Tuning a minibinder against a FeoA family protein

The target is a FeoA family protein from Breoghania sp., possibly a single domain of it. The binding site spans its N-terminal loop and the neighbouring helices, loops and strands. The binder is a helical protein of 93 residues.

Target sequence: MTSNVRCIPSYPLAMAQPGTALRLASYTCGRNVQRRLIDQGLTVGVALNVMCNDSYDPMIIEVRGIRIGFGKGLAHKVMVAEARV

Starting binder: SRELQRIPLEYLDVKDRYRRHVDALIREKIREKGYLTPEVKRAVREFKRAMAEFERLVHRALRAGRADMRRIKRSFRKFLRAFREARRQAEAQ

A model of the two together, with the target as the first chain:
């Protein structure tokens, strides 16, 4: 099964909080949505940071210096993992 | 409703993946070194404690049909912090 302990498990972007360097790991959304995310630079492996994740507001992330807003539903369909040092 | 129930189940799946990762990390360290230091044992114990708290909050949300997402997110952050410490200690051994 999982024999490589260097592969940190992923979790939904919706659960991410500021202060941790993250990497996009995968998508669970449909292909049309994936294409839109890719066009915005949200490709597998890309580094990202969470700027704001309040329960009442859209989630804000930063990718390559650009801030992107995420609705709560979509943030559950993008999986992230902690970036290695 | 259905969305609310599906989301907490996904959180339990994430928790299980992290638990299995720590179990594998510890098994590998024992295989490599033959022992665990008190520091590693303590970090693993604290990880399991944080995991149990996160799990309790998620199960409460499932039973209630409502989620205190602020508490769940805070608990998940503590769980990830404990995971990082357990990994750091195991790697330092």
């Amino acid at each position: 099964m999982t024999s490589n302990v260097r592969c940190i498990p992923s979790y939904p972007l919706a659960m991410a909080q500021p202060g941790t360097a993250l990497r996009l790991a995968s998508y669970t959304c449909g292909r049309n949505v994936q294409r839109r995310l890719i066009d915005q630079g949200l490709t597998v492996g890309v580094a990202l940071n969470v700027m704001c994740n309040d329960s009442y507001d859209p989630m804000i992330i930063e990718v390559r210096g650009i801030r992107i807003g995420f609705g709560k539903g979509l943030a559950h369909k993008v999986m992230v993992a902690e970036a290695r040092v | 409703s259905r969305e609310l129930q599906r989301i907490p189940l996904e959180y339990l799946d994430v928790k299980d993946r992290y638990r299995r990762h720590v179990d594998a990390l510890i098994r590998e360290k024992i295989r490599e070194k033959g022992y665990l230091t008190p520091e590693v044992k303590r970090a693993v114990r604290e990880f399991k404690r944080a995991m149990a708290e996160f799990e309790r909050l998620v199960h409460r949300a499932l039973r209630a049909g409502r989620a205190d997402m602020r508490r769940i997110k805070r608990s998940f952050r503590k769980f990830l912090r404990a995971f990082r410490e357990a990994r750091r200690q195991a790697e330092a051994q």

All structures and outcomes here are computed predictions, plausible but untested by experiment. Each candidate makes replacements in the working design, the best binder so far, and is compared with it.

1. Do Y18V and F83L make the binder stickier to the target? No, it is predicted to be far less sticky. In helix 1, binder Tyr18 rests on target Pro9 and Tyr11 and hydrogen-bonds to the Pro9 backbone, while Phe83 in helix 3 covers target Ile8. The candidate has no reliable docked position. Smaller aliphatic side chains may cover this loop poorly, though either replacement could be responsible.

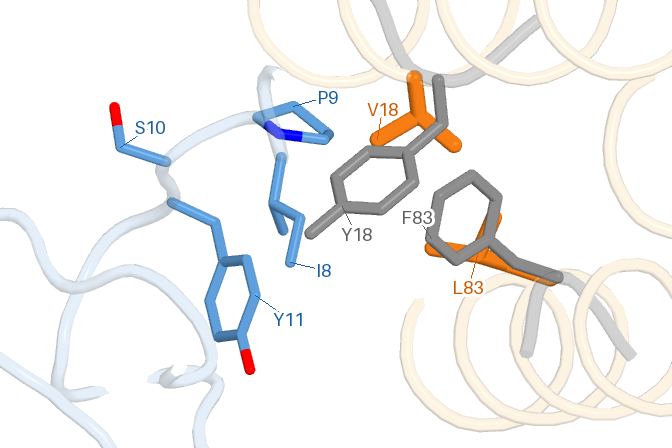
Y18V and F83L near target Ile8, Pro9, Ser10 and Tyr11, with old side chains gray, new ones orange and target residues blue. Throughout, dashed lines are the polar contacts of just the one model drawn; the description keeps to bonds found in a majority of the models.

2. Following Y11W and R77I, how does the binder compare with the working design? It is predicted to bind comparably. Binder Tyr11 in helix 1 touches target Met15 and His76, but tryptophan keeps only Met15. In helix 3, Ile77 reaches target Gln17 where arginine had no stable partner, and binder Lys73 loses its hydrogen bond to target Asn53. Gains and losses may cancel, and neither replacement is kept.

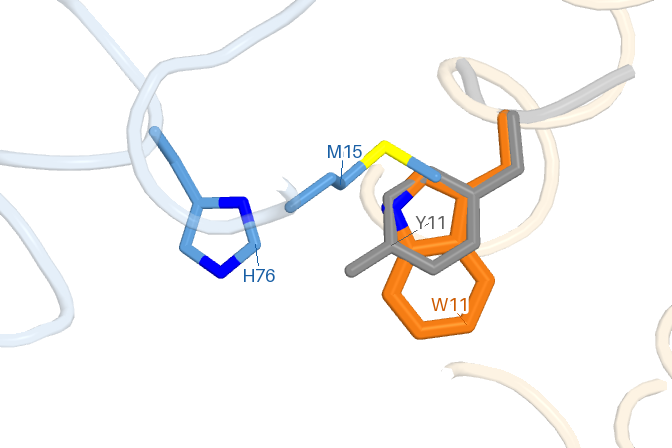
Y11W beside target Met15 and His76.

3. Might the F76M and R87E candidate be expected to bind more poorly? Yes, poorer binding is expected. In helix 3, Met76 keeps phenylalanine's contacts with target Tyr11 and Met15, while position 87 trades target Ile8 for a salt bridge with target Arg84. Binder Arg77 gains a hydrogen bond to target Gln17, but binder His21 and Leu25 both let go of target Val5. That loss may outweigh the new polar contacts.

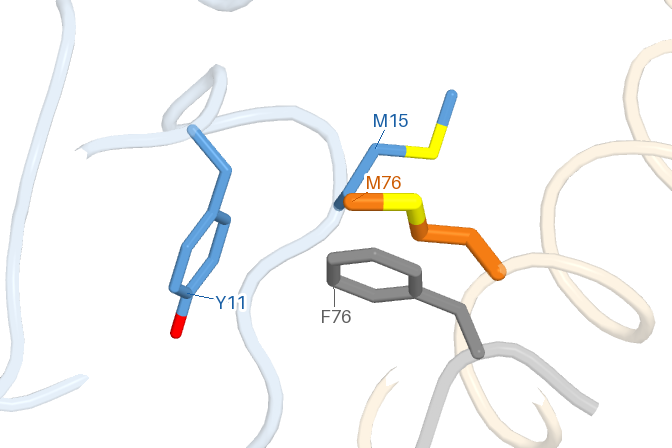
F76M beside target Tyr11 and Met15.

4. If Y18G and R84Y are introduced, does predicted binding go down? Yes, it drops sharply, and the model cannot place the binder with confidence. Glycine removes the ring lying on target Pro9 and Tyr11 and tends to loosen helices. Binder Arg84 in helix 3 hydrogen-bonds to target Thr20 and forms a salt bridge with target Glu82, a charge pairing tyrosine cannot supply. Either loss could account for the drop.

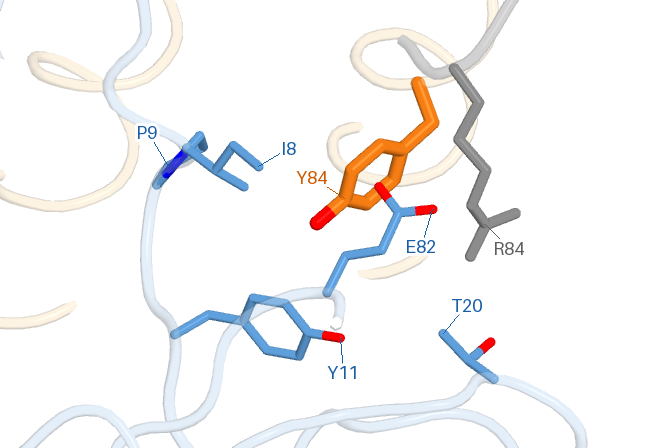
R84Y, shown with target Ile8, Pro9, Tyr11, Thr20 and Glu82.

5. What verdict does H21Q earn? Very unfavourable; predicted binding falls steeply. Binder His21 in helix 1 hydrogen-bonds to the backbone of target Val5 and sits against Val5 and Pro9. With glutamine, no dependable complex emerges. Since glutamine can also form hydrogen bonds, this lone replacement suggests that the flat, rigid ring matters.

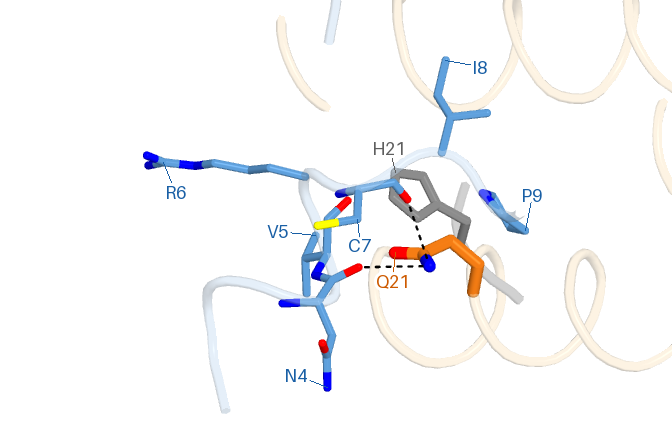
H21Q beside the target stretch from Asn4 to Pro9.

6. Does R87M make the binder stickier? No, the model makes it much less sticky and finds no trustworthy placement. Binder Arg87 lies against target Ile8, a nonpolar partner that ought to suit methionine. The contacts do not explain this result.

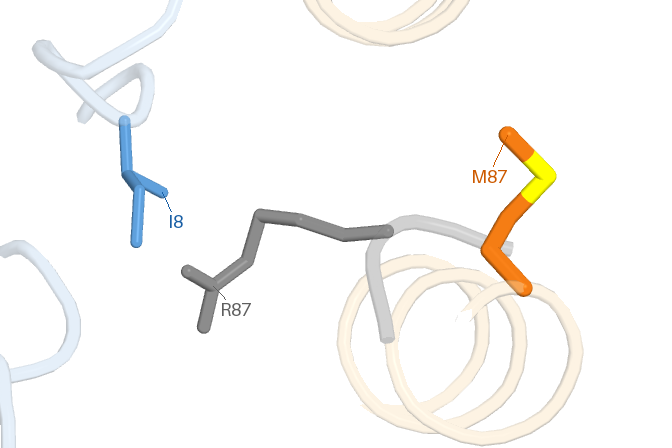
R87M near target Ile8, with the candidate laid onto the earlier design's pose.

7. Following F76L and R77V, how does the binder compare with the working design? It is predicted to bind worse, with an uncertain docking position. Leucine offers less surface than binder Phe76 for covering target Tyr11 and Met15. Arg77 has no lasting contact to lose, but valine is a poor helix former. The two effects cannot be separated.

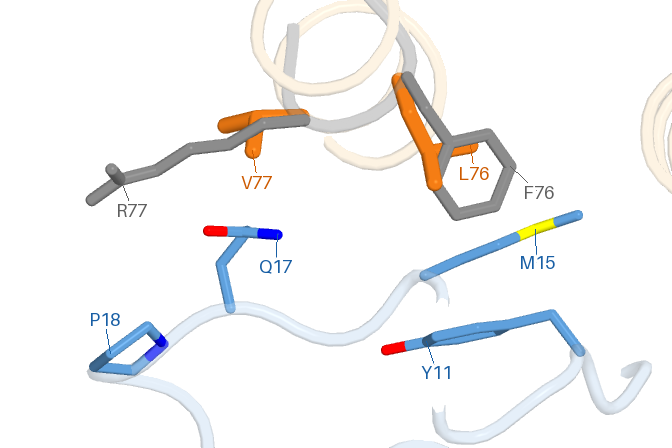
F76L and R77V near target Tyr11, Met15, Gln17 and Pro18.

8. Might R77W be expected to weaken binding? No; this candidate should bind far better. Where arginine had no settled partner, Trp77 lies against target Ala16, Gln17 and Pro18 and hydrogen-bonds to the backbone of target Met15. Binder Lys73 also gains a hydrogen bond to the target Asn53 backbone. The indole probably suits this patch by combining a broad face with a hydrogen-bond donor. This becomes the working design.

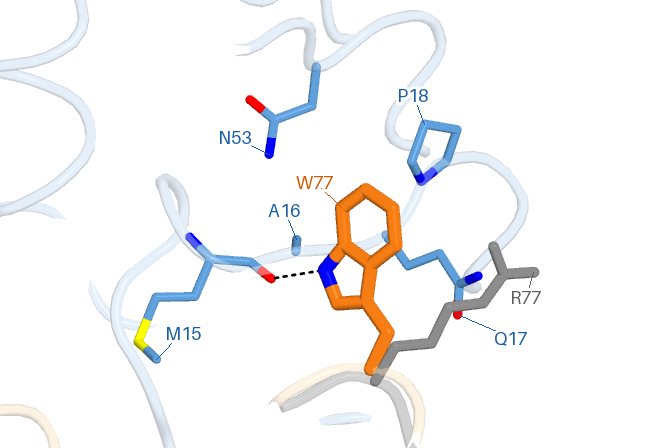
R77W with target Met15, Ala16, Gln17, Pro18 and Asn53.

9. If P8M and W77R are introduced, does predicted binding go down? Yes, by a large margin, and the binder docks differently. Met8 in helix 1 meets target Tyr11, Pro12 and Met15, where proline made no regular contact, but the restored Arg77 holds nothing. Given the previous candidate, losing tryptophan is the likely cause, although Met8 may contribute.

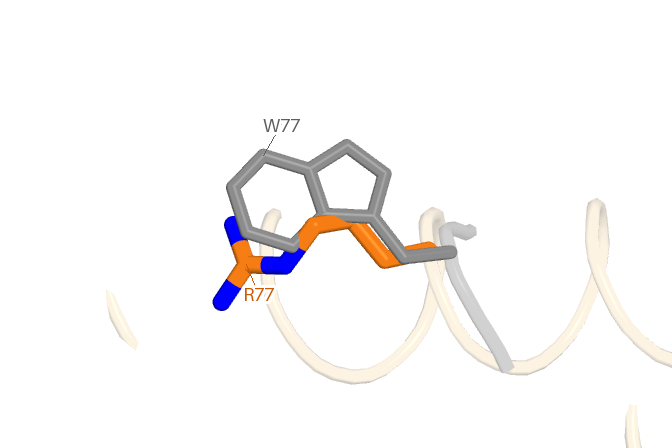
W77R, with the old binder laid onto the new pose and no target residue close enough to draw.

10. What is the verdict on F76I and L80P? Strongly unfavourable; modelled binding plunges and no convincing complex forms. Binder Phe76 and Leu80 both press on target Tyr11, and Phe76 also covers Met15. Isoleucine removes the aromatic ring, while proline probably disrupts helix 3. Either could do the damage.

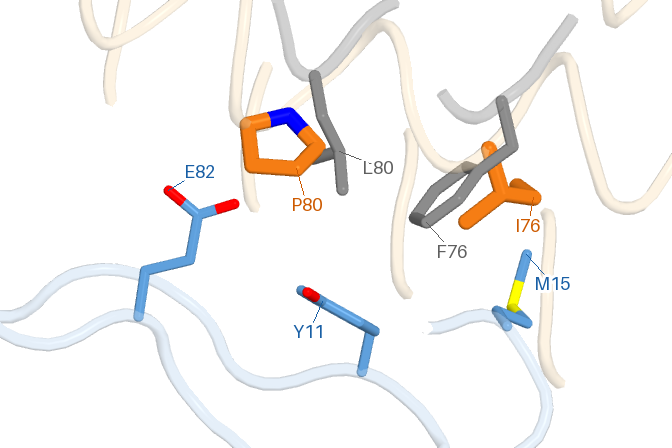
F76I and L80P near target Tyr11, Met15 and Glu82, with the candidate laid onto the earlier design's pose.

11. Do R27W and E91Y make the binder stickier? No, it is predicted to be about equally sticky. Position 27 in helix 1 stays out of the interface, and Tyr91 in helix 3 only grazes target Arg6, where glutamate had no partner. Hydrogen bonds appear from binder Arg70 to target Ser55 and from binder Lys73 to the target Asp54 backbone, without evident benefit. The working design stands.

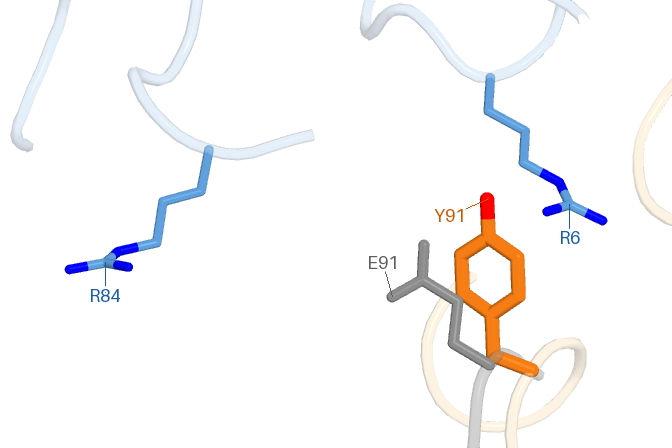
E91Y with target Arg6 and Arg84.

12. Following E91A, how does the binder compare? It should bind much like the working design, which is retained. Neither glutamate nor alanine engages the target consistently, so this end of helix 3 appears to contribute little.

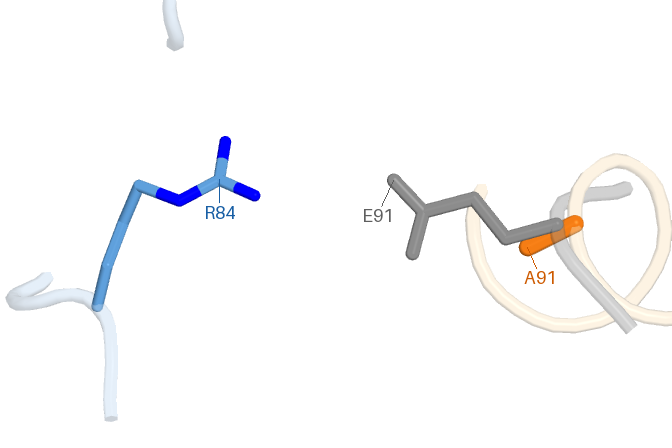
E91A with target Arg84.

13. Might the Y11L and Y18H candidate be expected to bind more poorly? No; it should bind better. Binder Leu11 gives up tyrosine's packing and hydrogen bond with target His76, keeps target Met15 and adds Pro12. His18 loses the backbone hydrogen bond but still covers target Pro9 and Tyr11, suggesting that a ring is what counts there.

Elsewhere, binder Arg17 gains a hydrogen bond to target Ser10, Lys73 meets target Met15, Phe83 shifts from target Ile8 to Pro9, and Trp77 leaves target Ala16. The smaller side chains may let the helices settle more snugly, though neither can be credited alone. Both enter the working design.

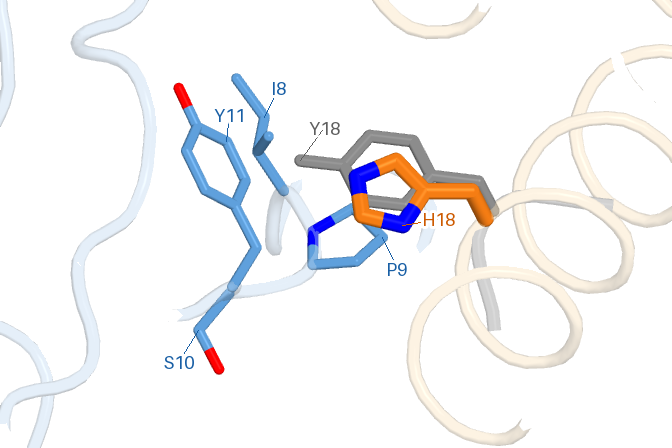
Y18H beside target Ile8, Pro9, Ser10 and Tyr11.

14. If L9R and F83H are introduced, does predicted binding go down? No, it holds steady. Position 9 in helix 1 has no fixed partner either way, and His83 lies on target Pro9 as phenylalanine did. Binder Arg87 gains a salt bridge with target Glu82, while binder Arg17 and His21 lose hydrogen bonds to target Ser10 and the Cys7 backbone, respectively. The exchange seems even, and the candidate is set aside.

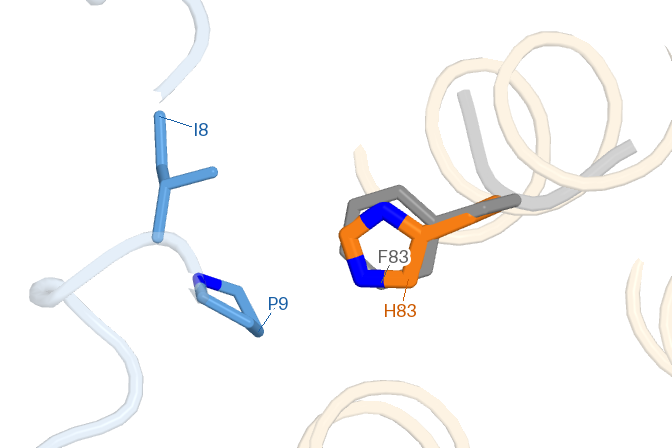
F83H beside target Ile8 and Pro9.

15. What verdict does K73Y earn? Unfavourable; predicted binding goes down. Binder Lys73 touches target Met15 and hydrogen-bonds to the target Asn53 backbone, despite the like charge of target Lys72 nearby. Tyrosine keeps Met15, adds target Ser55 and hydrogen-bonds to Lys72. However, the Asn53 bond goes, and binder Leu11 slips off target Pro12. These losses may cost more than removing the repulsion gains.

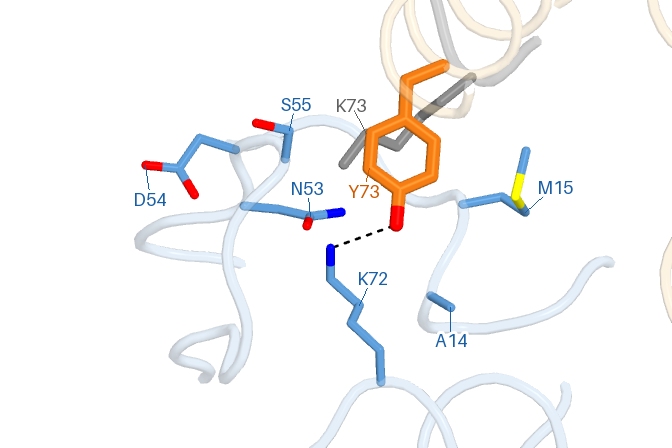
K73Y among target Ala14, Met15, Asn53, Asp54, Ser55 and Lys72.

16. Do R17E and L80K make the binder stickier? No, predicted stickiness hardly changes. In helix 1, Glu17 rests on target Pro9 and forfeits arginine's hydrogen bonds to target Ser10. Lys80 keeps leucine's contact with target Tyr11 and adds a salt bridge to target Glu82, which may compensate. Binder Lys73 moves its packing from target Met15 to Asn53. Neither replacement is adopted.

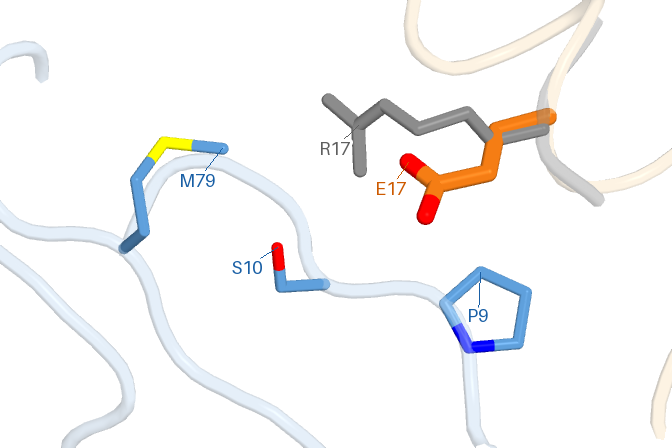
R17E near target Pro9, Ser10 and Met79.

17. Following L80M, how does the binder compare with the working design? The model has it binding comparably. Met80 still touches target Tyr11 and extends to Glu82, and binder Lys73 also settles against target Asn53. The added reach seems to offer little, so leucine stays.

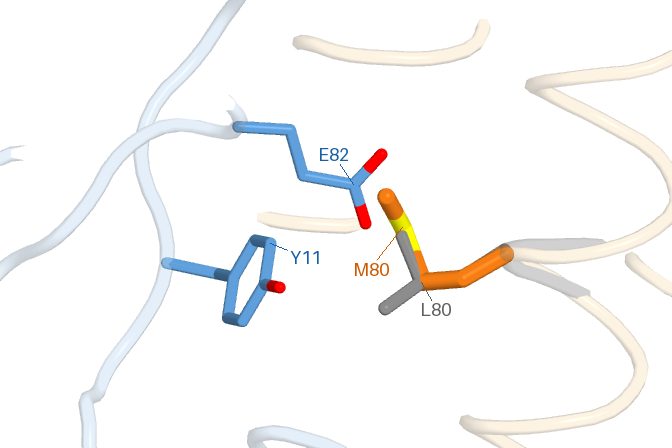
L80M beside target Tyr11 and Glu82.

18. Might R74F and L80H be expected to weaken binding? No; binding should be similar. Phe74 in helix 3 merely brushes target Ser55, where arginine had no partner, and His80 preserves the contact with target Tyr11. Binder Arg87 pairs with target Glu82, while Lys73 leaves target Met15. Position 80 again appears tolerant, and the working design is unchanged.

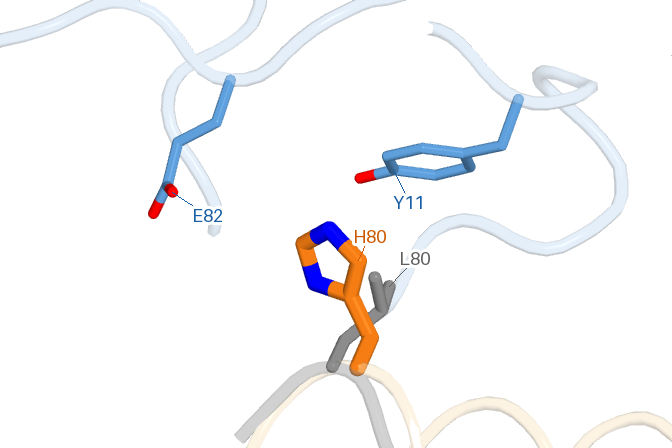
L80H beside target Tyr11 and Glu82.

The best design overall is candidate 13, carrying Y11L, Y18H and R77W. It is predicted to bind far better than the starting binder, with a confidently modelled interface.

Final binder: SRELQRIPLELLDVKDRHRRHVDALIREKIREKGYLTPEVKRAVREFKRAMAEFERLVHRALRAGRADMRRIKRSFWKFLRAFREARRQAEAQ

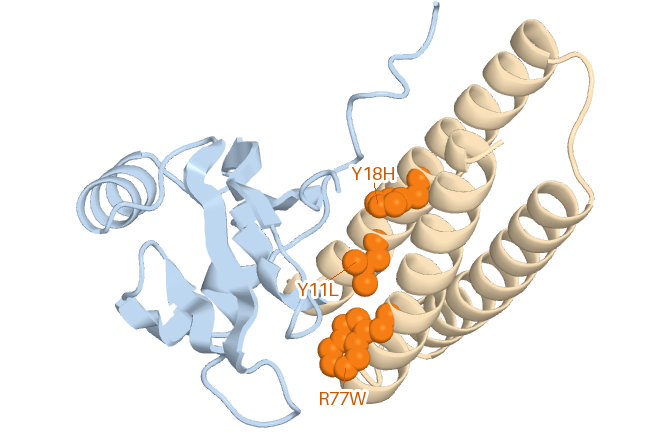
The final complex, with the target pale blue, the binder pale orange and side chains that differ from the start as orange spheres.

The predictions favor a binder that holds the target's Val5 to Pro18 stretch with helices 1 and 3. The clearest preferences, each shown by a single replacement, are tryptophan at binder position 77, against target Met15, Gln17 and Pro18, and histidine at 21, against target Val5, Cys7 and Pro9. Both combine ring packing with hydrogen bonding to the target backbone. Leucine at 11 is favored together with histidine at 18. Paired replacements also suggest keeping a ring at 18 and 83 over target Pro9, phenylalanine at 76 over target Tyr11 and Met15, and arginine at 84 opposite target Glu82.

Lysine is preferred to tyrosine at binder position 73, and arginine to methionine at 87. Position 80 accepts leucine, methionine, lysine or histidine against target Tyr11, while the changes tried at 9, 27, 74 and 91 bring no predicted gain. The predictions argue against swapping the rings at 18, 76 and 83 for aliphatic side chains, putting glycine or proline in the middle of the contact helices, or giving up target Val5 for an extra salt bridge.